# Side-chain replacements in a minibinder against a MoaD/ThiS family protein

Target, a MoaD/ThiS family protein from Caldilineaceae: MQIPVRLSAALAQISGTPRLQVTVSDGATVADVIEALTALHPDLASRLQRAVPMVAGRHAAPGDRVNDGEEVAFLLPVAGGAR

Starting minibinder, 94 residues: DNFNISKNMSLNEAAKKFIKDIKEYIKDDEELKEKAEDFLDFLEYLAEYNIKREELIKEFKKALNKFKELVRKEGLDPKIIEFLEKKFKEYFGQ

Predicted starting complex, target first:
């Protein structure tokens, strides 16, 4: 299934695009989306560790399942998690 | 000027205008722009999803409170806190 991915500005500077598609198996989780995204853009790996996954306007956990065509966003924490 | 915008504005339009006003307020302050980047990304994300009014206001307020904490902890100019509170009340009545 195809998952639209949205990236925060800092992540998009690394990937070269704020929006992309990743392919995952049916029944995949947010963690599987992270793995697929990291495979496309290995230089995102460290920053994705700090990222907050968002689905449908709400926070998502790495173990949450994803639906075909449902956007997963990766945003950075507001409270100054970055250095 | 903003009274007419507030009176006739949808929630989505109000959220986008709130974000725009913040961006314009900080545009000449490189440190604030840097520190606000993640905060603004989050607000922009929520504004695009058209979630329920109570949920959007709740999430915007939570993010605003976290950013105000960042401003205080980093010793940034506290005038942005007053600006944010004024604008949030103006657009959302909170």
């Amino acid at each position: 299934m195809q998952i639209p991915v949205r990236l925060s500005a800092a992540l998009a500077q690394i990937s070269g695009t704020p929006r992309l598609q990743v392919t995952v198996s049916d029944g995949a989780t947010v963690a599987d989306v992270i793995e697929a995204l990291t495979a496309l853009h290995p230089d995102l790996a460290s920053r994705l560790q700090r990222a907050v996954p968002m689905v449908a306007g709400r926070h998502a956990a790495p173990g949450d399942r994803v639906n075909d065509g449902e956007e997963v966003a990766f945003l950075l924490p507001v409270a100054g998690g970055a250095r | 000027d903003n009274f007419n915008i507030s009176k006739n504005m949808s929630l989505n339009e109000a959220a986008k205008k709130f974000i725009k006003d913040i961006k314009e307020y900080i545009k000449d302050d490189e440190e604030l722009k840097e520190k606000a980047e993640d905060f603004l990304d989050f607000l922009e994300y929520l504004a695009e999803y058209n979630i329920k009014r109570e949920e959007l206001i709740k999430e915007f307020k939570k993010a605003l409170n976290k950013f105000k904490e960042l401003v205080r902890k980093e010793g940034l100019d506290p005038k942005i806190i007053e600006f944010l509170e004024k604008k949030f009340k103006e657009y959302f009545g909170q």

The binder's second helix lay across target strands bearing Arg6, Met54, Ala73 and Leu75. Around them, the site included the target's helical Ala9 and loop residues Ser8, Gly57, Glu71, Leu76 and Val78. All structures and binding outcomes here were computed, not measured in a laboratory.

Every replacement was made in the binder, on the best design so far. Residues below are the binder's unless assigned to the target.

## Design 1: p.Glu37Gln

Compared with the start, p.Glu37Gln was predicted to enhance affinity. Both side chains rested against target Ala9 from helix 2, so the contacts did not explain why removing the charge helped. Gln37 was carried forward.

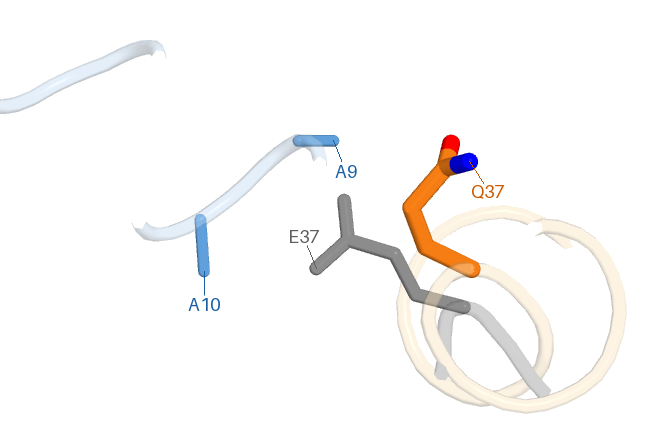
The p.Glu37Gln site beside target Ala9 and Ala10, with the old side chain gray, the new one orange and target residues blue. Dashes in these pictures mark polar contacts in a single prediction; the text follows the consensus of the predictions, so the two can differ.

## Design 2: p.Glu44Gln + p.Tyr45Leu

Modelling p.Glu44Gln + p.Tyr45Leu gave severely impaired binding. In helix 2, Glu44 had only grazed target Arg6, whereas Tyr45 had packed against target Arg6, Met54, Gly57, Ala73 and Leu75 and hydrogen-bonded to that glycine's backbone. The variant could not be placed reliably and was dropped. Leucine lacks both ring and hydroxyl, making it the likelier cause.

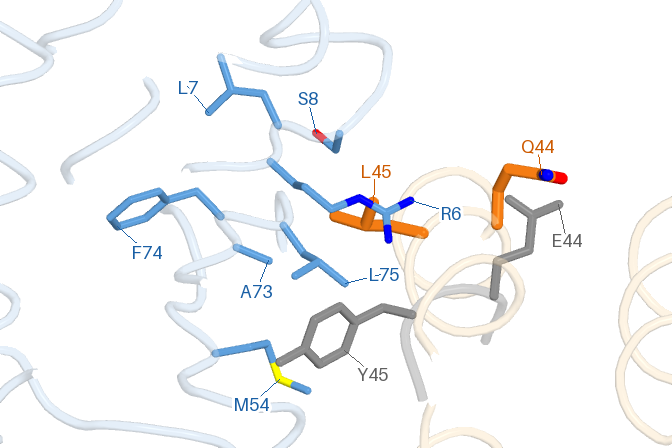
The p.Glu44Gln + p.Tyr45Leu pair near target Arg6, Met54, Ala73 and Leu75.

## Design 3: p.Asp41Tyr

The computed effect of p.Asp41Tyr on binding was strongly negative. Asp41, in helix 2, had touched target Ser8 and hydrogen-bonded to the backbone of target Ala9. Tyrosine instead hydrogen-bonded to target Arg6 and Leu7 and packed against target Leu7, Ser8 and Leu75, while Glu48 gained a salt bridge to target Arg19. These additions apparently could not replace a well-placed carboxylate, and Asp41 stayed.

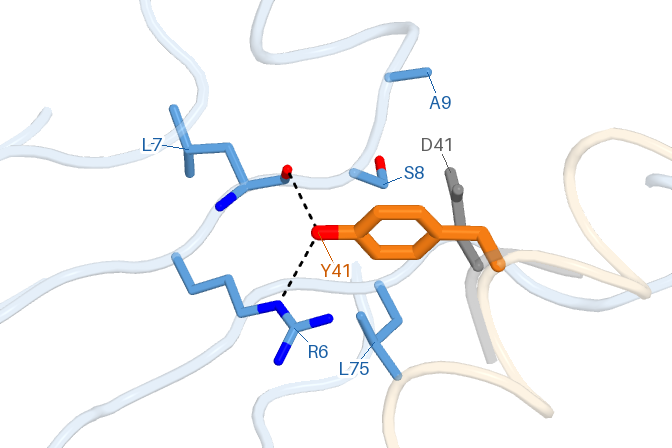
The p.Asp41Tyr replacement among target Arg6, Leu7, Ser8, Ala9 and Leu75.

## Design 4: p.Asp38Asn + p.Tyr49Lys

Together, p.Asp38Asn + p.Tyr49Lys were predicted to raise affinity. Asn38, in helix 2, kept the contact with target Leu76 and added a hydrogen bond to the backbone of target Pro77; an amide can donate such a bond, unlike a carboxylate. In the following loop, Lys49 exchanged tyrosine's hydrogen bond to target Glu71 for a salt bridge, although it sat near the like-charged target Arg6. Glu48 also paired with target Arg19. Both replacements were kept, their separate contributions unknown.

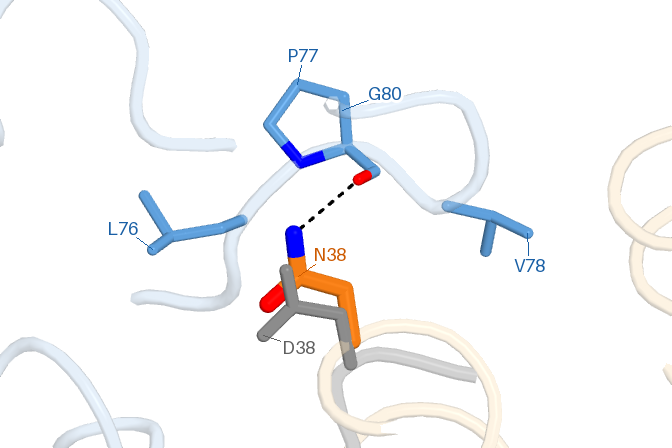
The p.Asp38Asn replacement beside target Leu76, Pro77 and Val78.

## Design 5: p.Gln37Ile + p.Lys49Tyr

The model returned weaker binding for p.Gln37Ile + p.Lys49Tyr. Ile37 scarcely reached target Ala9. Tyr49 recovered its hydrogen bond to target Glu71, but the salt bridges to target Glu71 and Arg19 disappeared. Either replacement could have been responsible, and neither was kept.

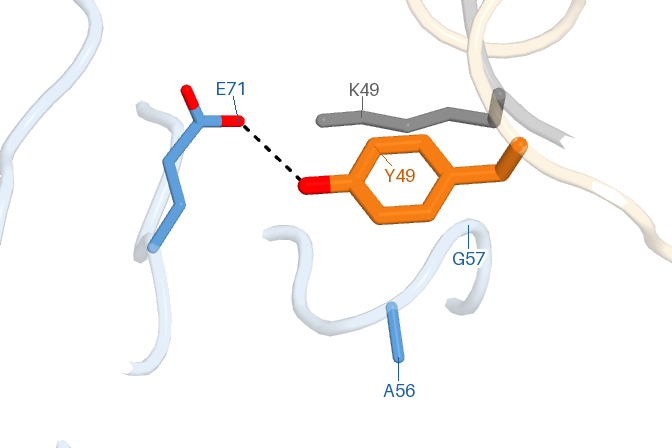
The p.Lys49Tyr replacement near target Ala56, Gly57 and Glu71.

## Design 6: p.Phe42Asn + p.Phe67Ile

Against the best design so far, p.Phe42Asn + p.Phe67Ile was computed to be unfavorable for binding. Phe42, in helix 2, had covered target Met54, Leu75 and Val78. Asparagine retained only the leucine contact and added a hydrogen bond to the backbone of target Leu76, while Ile67 in helix 3 settled against target Val78. Lost hydrophobic coverage probably outweighed these gains, and the pair was discarded.

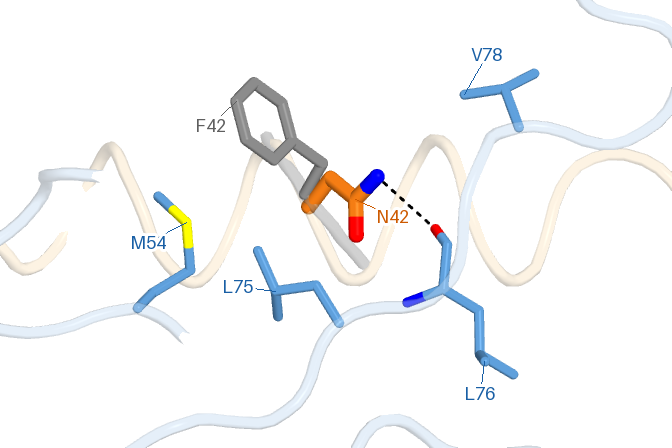
The p.Phe42Asn replacement facing target Met54, Leu75, Leu76 and Val78.

## Design 7: p.Asp41Glu + p.Lys49Tyr

The pair p.Asp41Glu + p.Lys49Tyr was predicted to preserve affinity. Though longer, Glu41 maintained aspartate's contacts with target Ser8 and Ala9. Tyr49 again traded the salt bridge to target Glu71 for a hydrogen bond, and its apparent tolerance here pointed toward Ile37 as the liability in design 5. The best design so far stood.

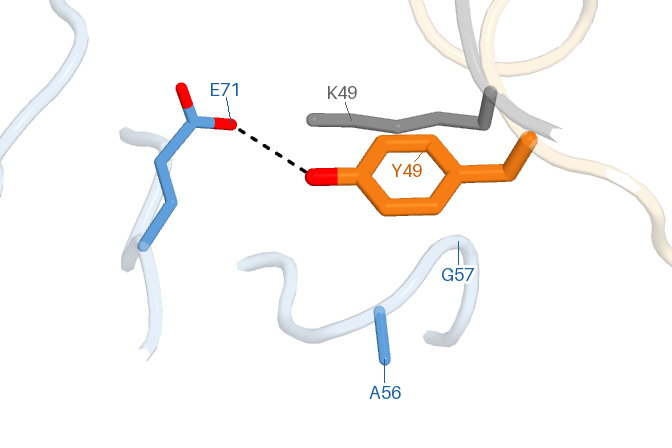
The p.Lys49Tyr site with target Ala56, Gly57 and Glu71.

## Design 8: p.Asp41Tyr + p.Lys73His

Modelled binding fell sharply with p.Asp41Tyr + p.Lys73His. No dependable arrangement emerged, and the pair was dropped. Lys73, in helix 3, had made no lasting target contact, so suspicion fell on Tyr41, which had already fared poorly alone.

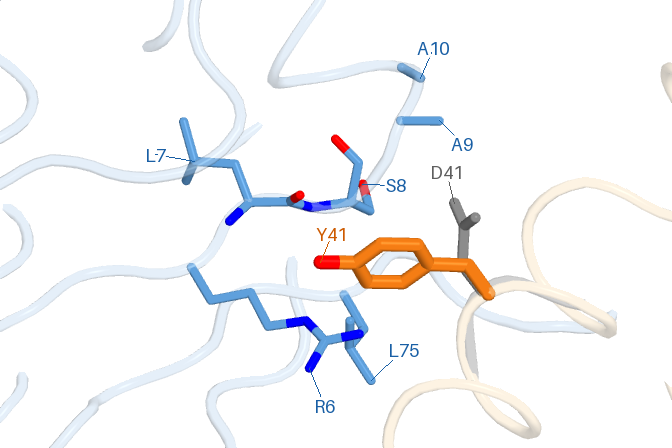
The p.Asp41Tyr replacement, laid onto the earlier design's pose, near target Arg6, Ser8, Ala9 and Leu75.

## Design 9: p.Glu44Met + p.Tyr45Phe

For p.Glu44Met + p.Tyr45Phe, the computed binding outcome was strongly negative. The binder's placement became uncertain, and neither replacement was retained. Phenylalanine keeps the ring but lacks the hydroxyl, suggesting that the hydrogen bond to target Gly57 mattered. Losing Glu44's charge near target Arg6 may also have contributed.

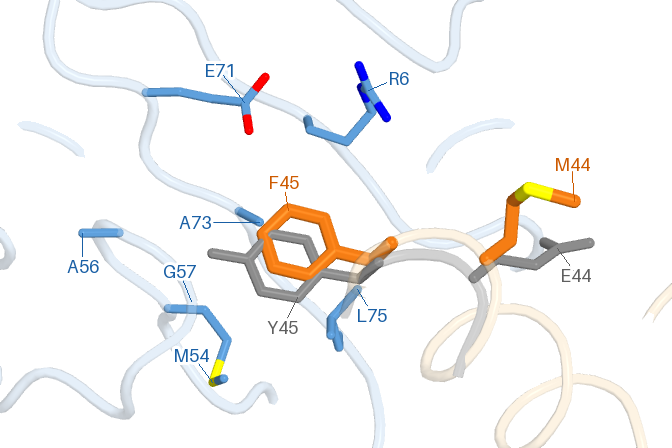
The p.Glu44Met + p.Tyr45Phe pair near target Arg6, Met54, Gly57 and Leu75.

## Design 10: p.Gln37Asp + p.Leu70Phe

Introducing p.Gln37Asp + p.Leu70Phe was predicted to reduce affinity. The shorter, charged Asp37 lost touch with target Ala9. In helix 3, Leu70 had skimmed target Val78, whereas Phe70 met target Ala79. That added packing perhaps failed to offset the loss at position 37, and both were set aside.

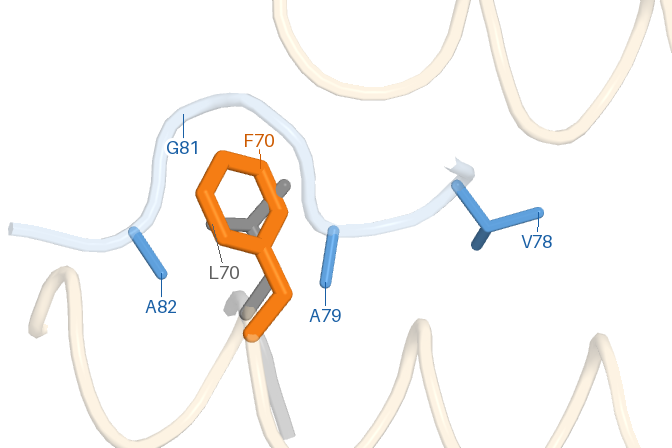
The p.Leu70Phe replacement beside target Val78 and Ala79.

## Design 11: p.Phe42Asp

The model showed greatly impaired binding for p.Phe42Asp. It gave no trustworthy complex, and Phe42 stayed. This single replacement isolated the position's importance: aspartate presumably left target Met54, Leu75 and Val78 uncovered while bringing a charge that would be costly to bury.

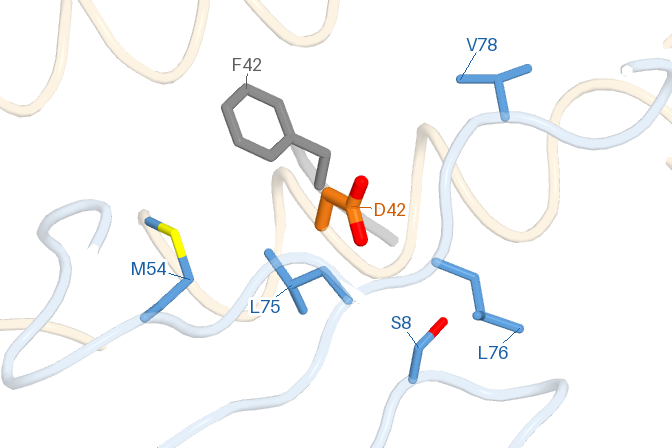
The p.Phe42Asp replacement facing target Met54, Leu75 and Val78.

## Design 12: p.Gln37Glu + p.Asp41Glu

Computed binding was essentially flat for p.Gln37Glu + p.Asp41Glu. Glu41 again held the backbone hydrogen bond to target Ala9, a residue that Glu37 only brushed. Since reversing the first replacement carried no clear cost here, glutamine's advantage may have depended on its neighbors. The pair was not adopted.

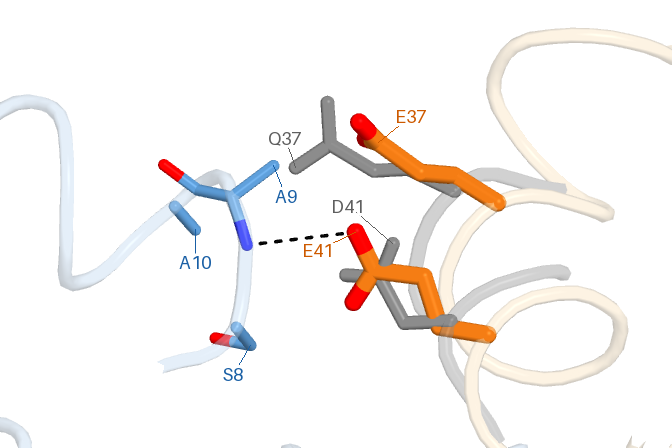
The p.Gln37Glu + p.Asp41Glu pair beside target Ser8, Ala9 and Ala10.

## Design 13: p.Phe42Met + p.Tyr45Trp

Combining p.Phe42Met + p.Tyr45Trp was predicted to lower affinity substantially. The binding geometry was unresolved, and the pair was rejected. Flexible methionine and bulky tryptophan are both hydrophobic, so the surface around target Met54 and Leu75 seemed to demand a particular shape as well.

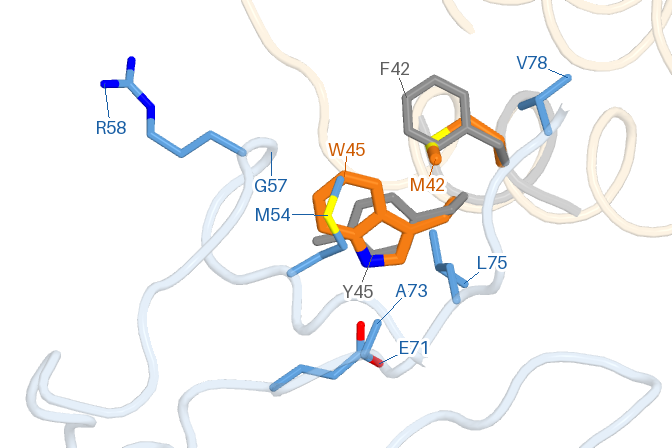
The p.Phe42Met + p.Tyr45Trp pair near target Met54, Gly57, Leu75 and Val78.

## Design 14: p.Leu46Phe + p.Ala63Leu

Modelling p.Leu46Phe + p.Ala63Leu gave improved binding. Leu46, in helix 2, had contacted only target Gly57; the larger Phe46 also reached target Met54, and Phe42 gained contact with target Val52. Position 63 in helix 3 remained at the fringe of target Val78. Broader aromatic packing was a plausible explanation, although neither replacement was tested alone. Both were carried forward.

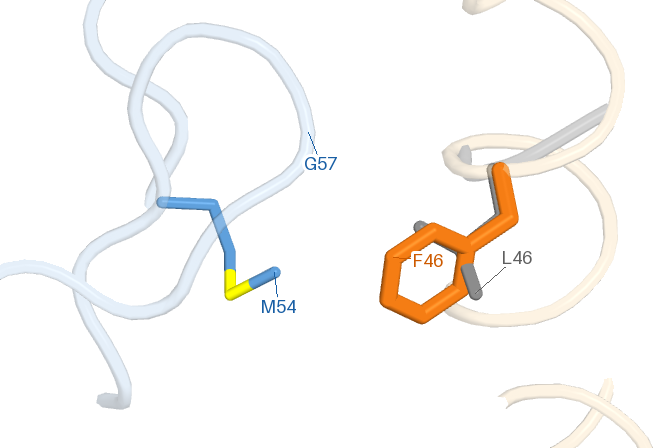
The p.Leu46Phe replacement beside target Met54 and Gly57.

## Design 15: p.Asn38Lys + p.Phe39Ile

The computed result of p.Asn38Lys + p.Phe39Ile was a large loss of binding. These helix 2 neighbors had held the target loop from Leu76 to Val78, and the variant found no convincing position. Lysine may have forfeited asparagine's backbone hydrogen bond, or isoleucine the ring's packing against target Val78. Neither was kept.

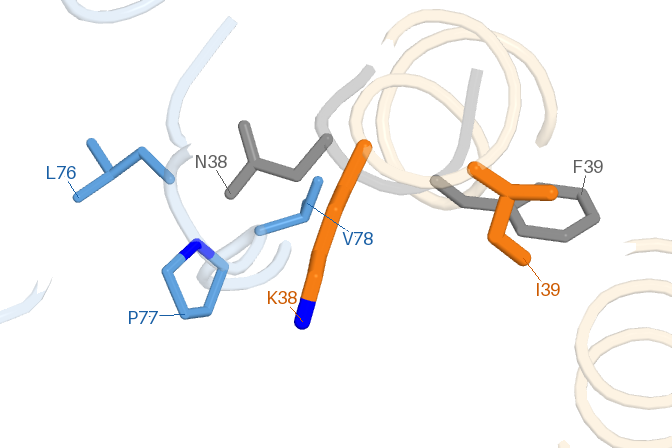
The p.Asn38Lys + p.Phe39Ile pair along target Leu76, Pro77 and Val78.

## Design 16: p.Asp41Thr + p.Tyr45Trp

Compared with the best design so far, p.Asp41Thr + p.Tyr45Trp was predicted to weaken affinity greatly. New contacts could not be assigned with confidence. Both replacements removed groups that had hydrogen-bonded to the target backbone, so either might have caused the loss. The pair was dropped.

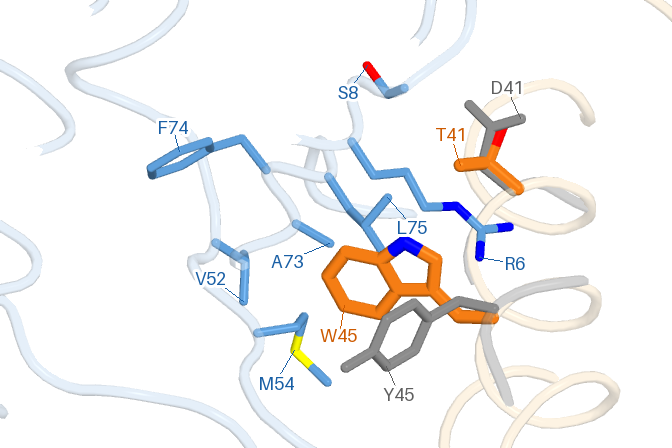
The p.Asp41Thr + p.Tyr45Trp pair, laid onto the earlier design's pose, near target Arg6, Ser8, Met54 and Leu75.

## Design 17: p.Asp41Glu

The model left binding about unchanged for p.Asp41Glu. Glutamate preserved the contacts with target Ser8 and Ala9, although Gln37 slipped off target Ala9 and Glu48 lost its bridge to target Arg19. The carboxylate thus seemed to matter more than chain length. Asp41 remained.

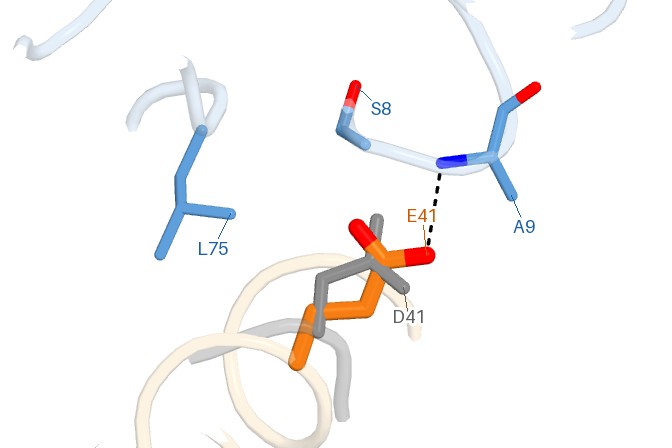
The p.Asp41Glu replacement near target Ser8, Ala9 and Leu75.

## The final design

Design 14 was the best overall, carrying p.Glu37Gln + p.Asp38Asn + p.Leu46Phe + p.Tyr49Lys + p.Ala63Leu. It was predicted to bind far better than the start, with a confidently modelled interface.

Final sequence: DNFNISKNMSLNEAAKKFIKDIKEYIKDDEELKEKAQNFLDFLEYFAEKNIKREELIKEFKKLLNKFKELVRKEGLDPKIIEFLEKKFKEYFGQ

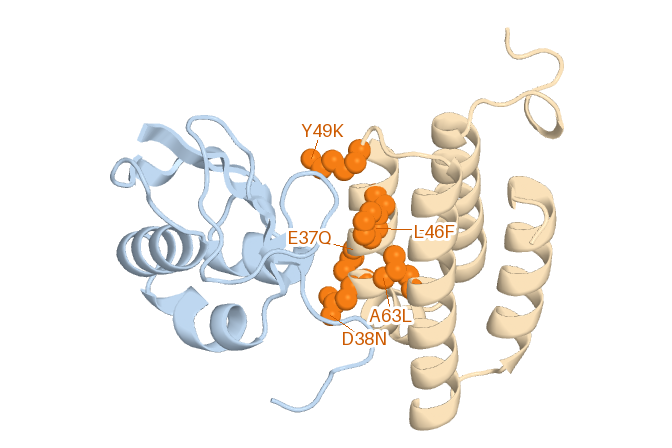
The final complex, with the target pale blue, the binder pale orange and side chains differing from the start as orange spheres.

## What this target wanted from a binder

The predictions favored an aromatic center on helix 2: Phe42 against target Val52, Leu75 and Val78, Phe46 against target Met54, and Tyr45 spanning the strands while hydrogen-bonding to target Gly57. Phe39, Lys66 and Phe67 added packing around target Val78.

At the edges, they favored aspartate or glutamate at position 41 for the backbone of target Ala9, and neutral amides at 37 and 38, facing target Ala9 and Pro77. Glu48 complemented target Arg6 and Arg19, while either lysine or tyrosine at 49 appeared able to serve target Glu71.

The predictions argued against tyrosine at 41 and small polar or acidic residues at 42. Isoleucine or aspartate at 37, lysine at 38 with isoleucine at 39, and every replacement tried for Tyr45 also looked best avoided, although that evidence came only from paired replacements.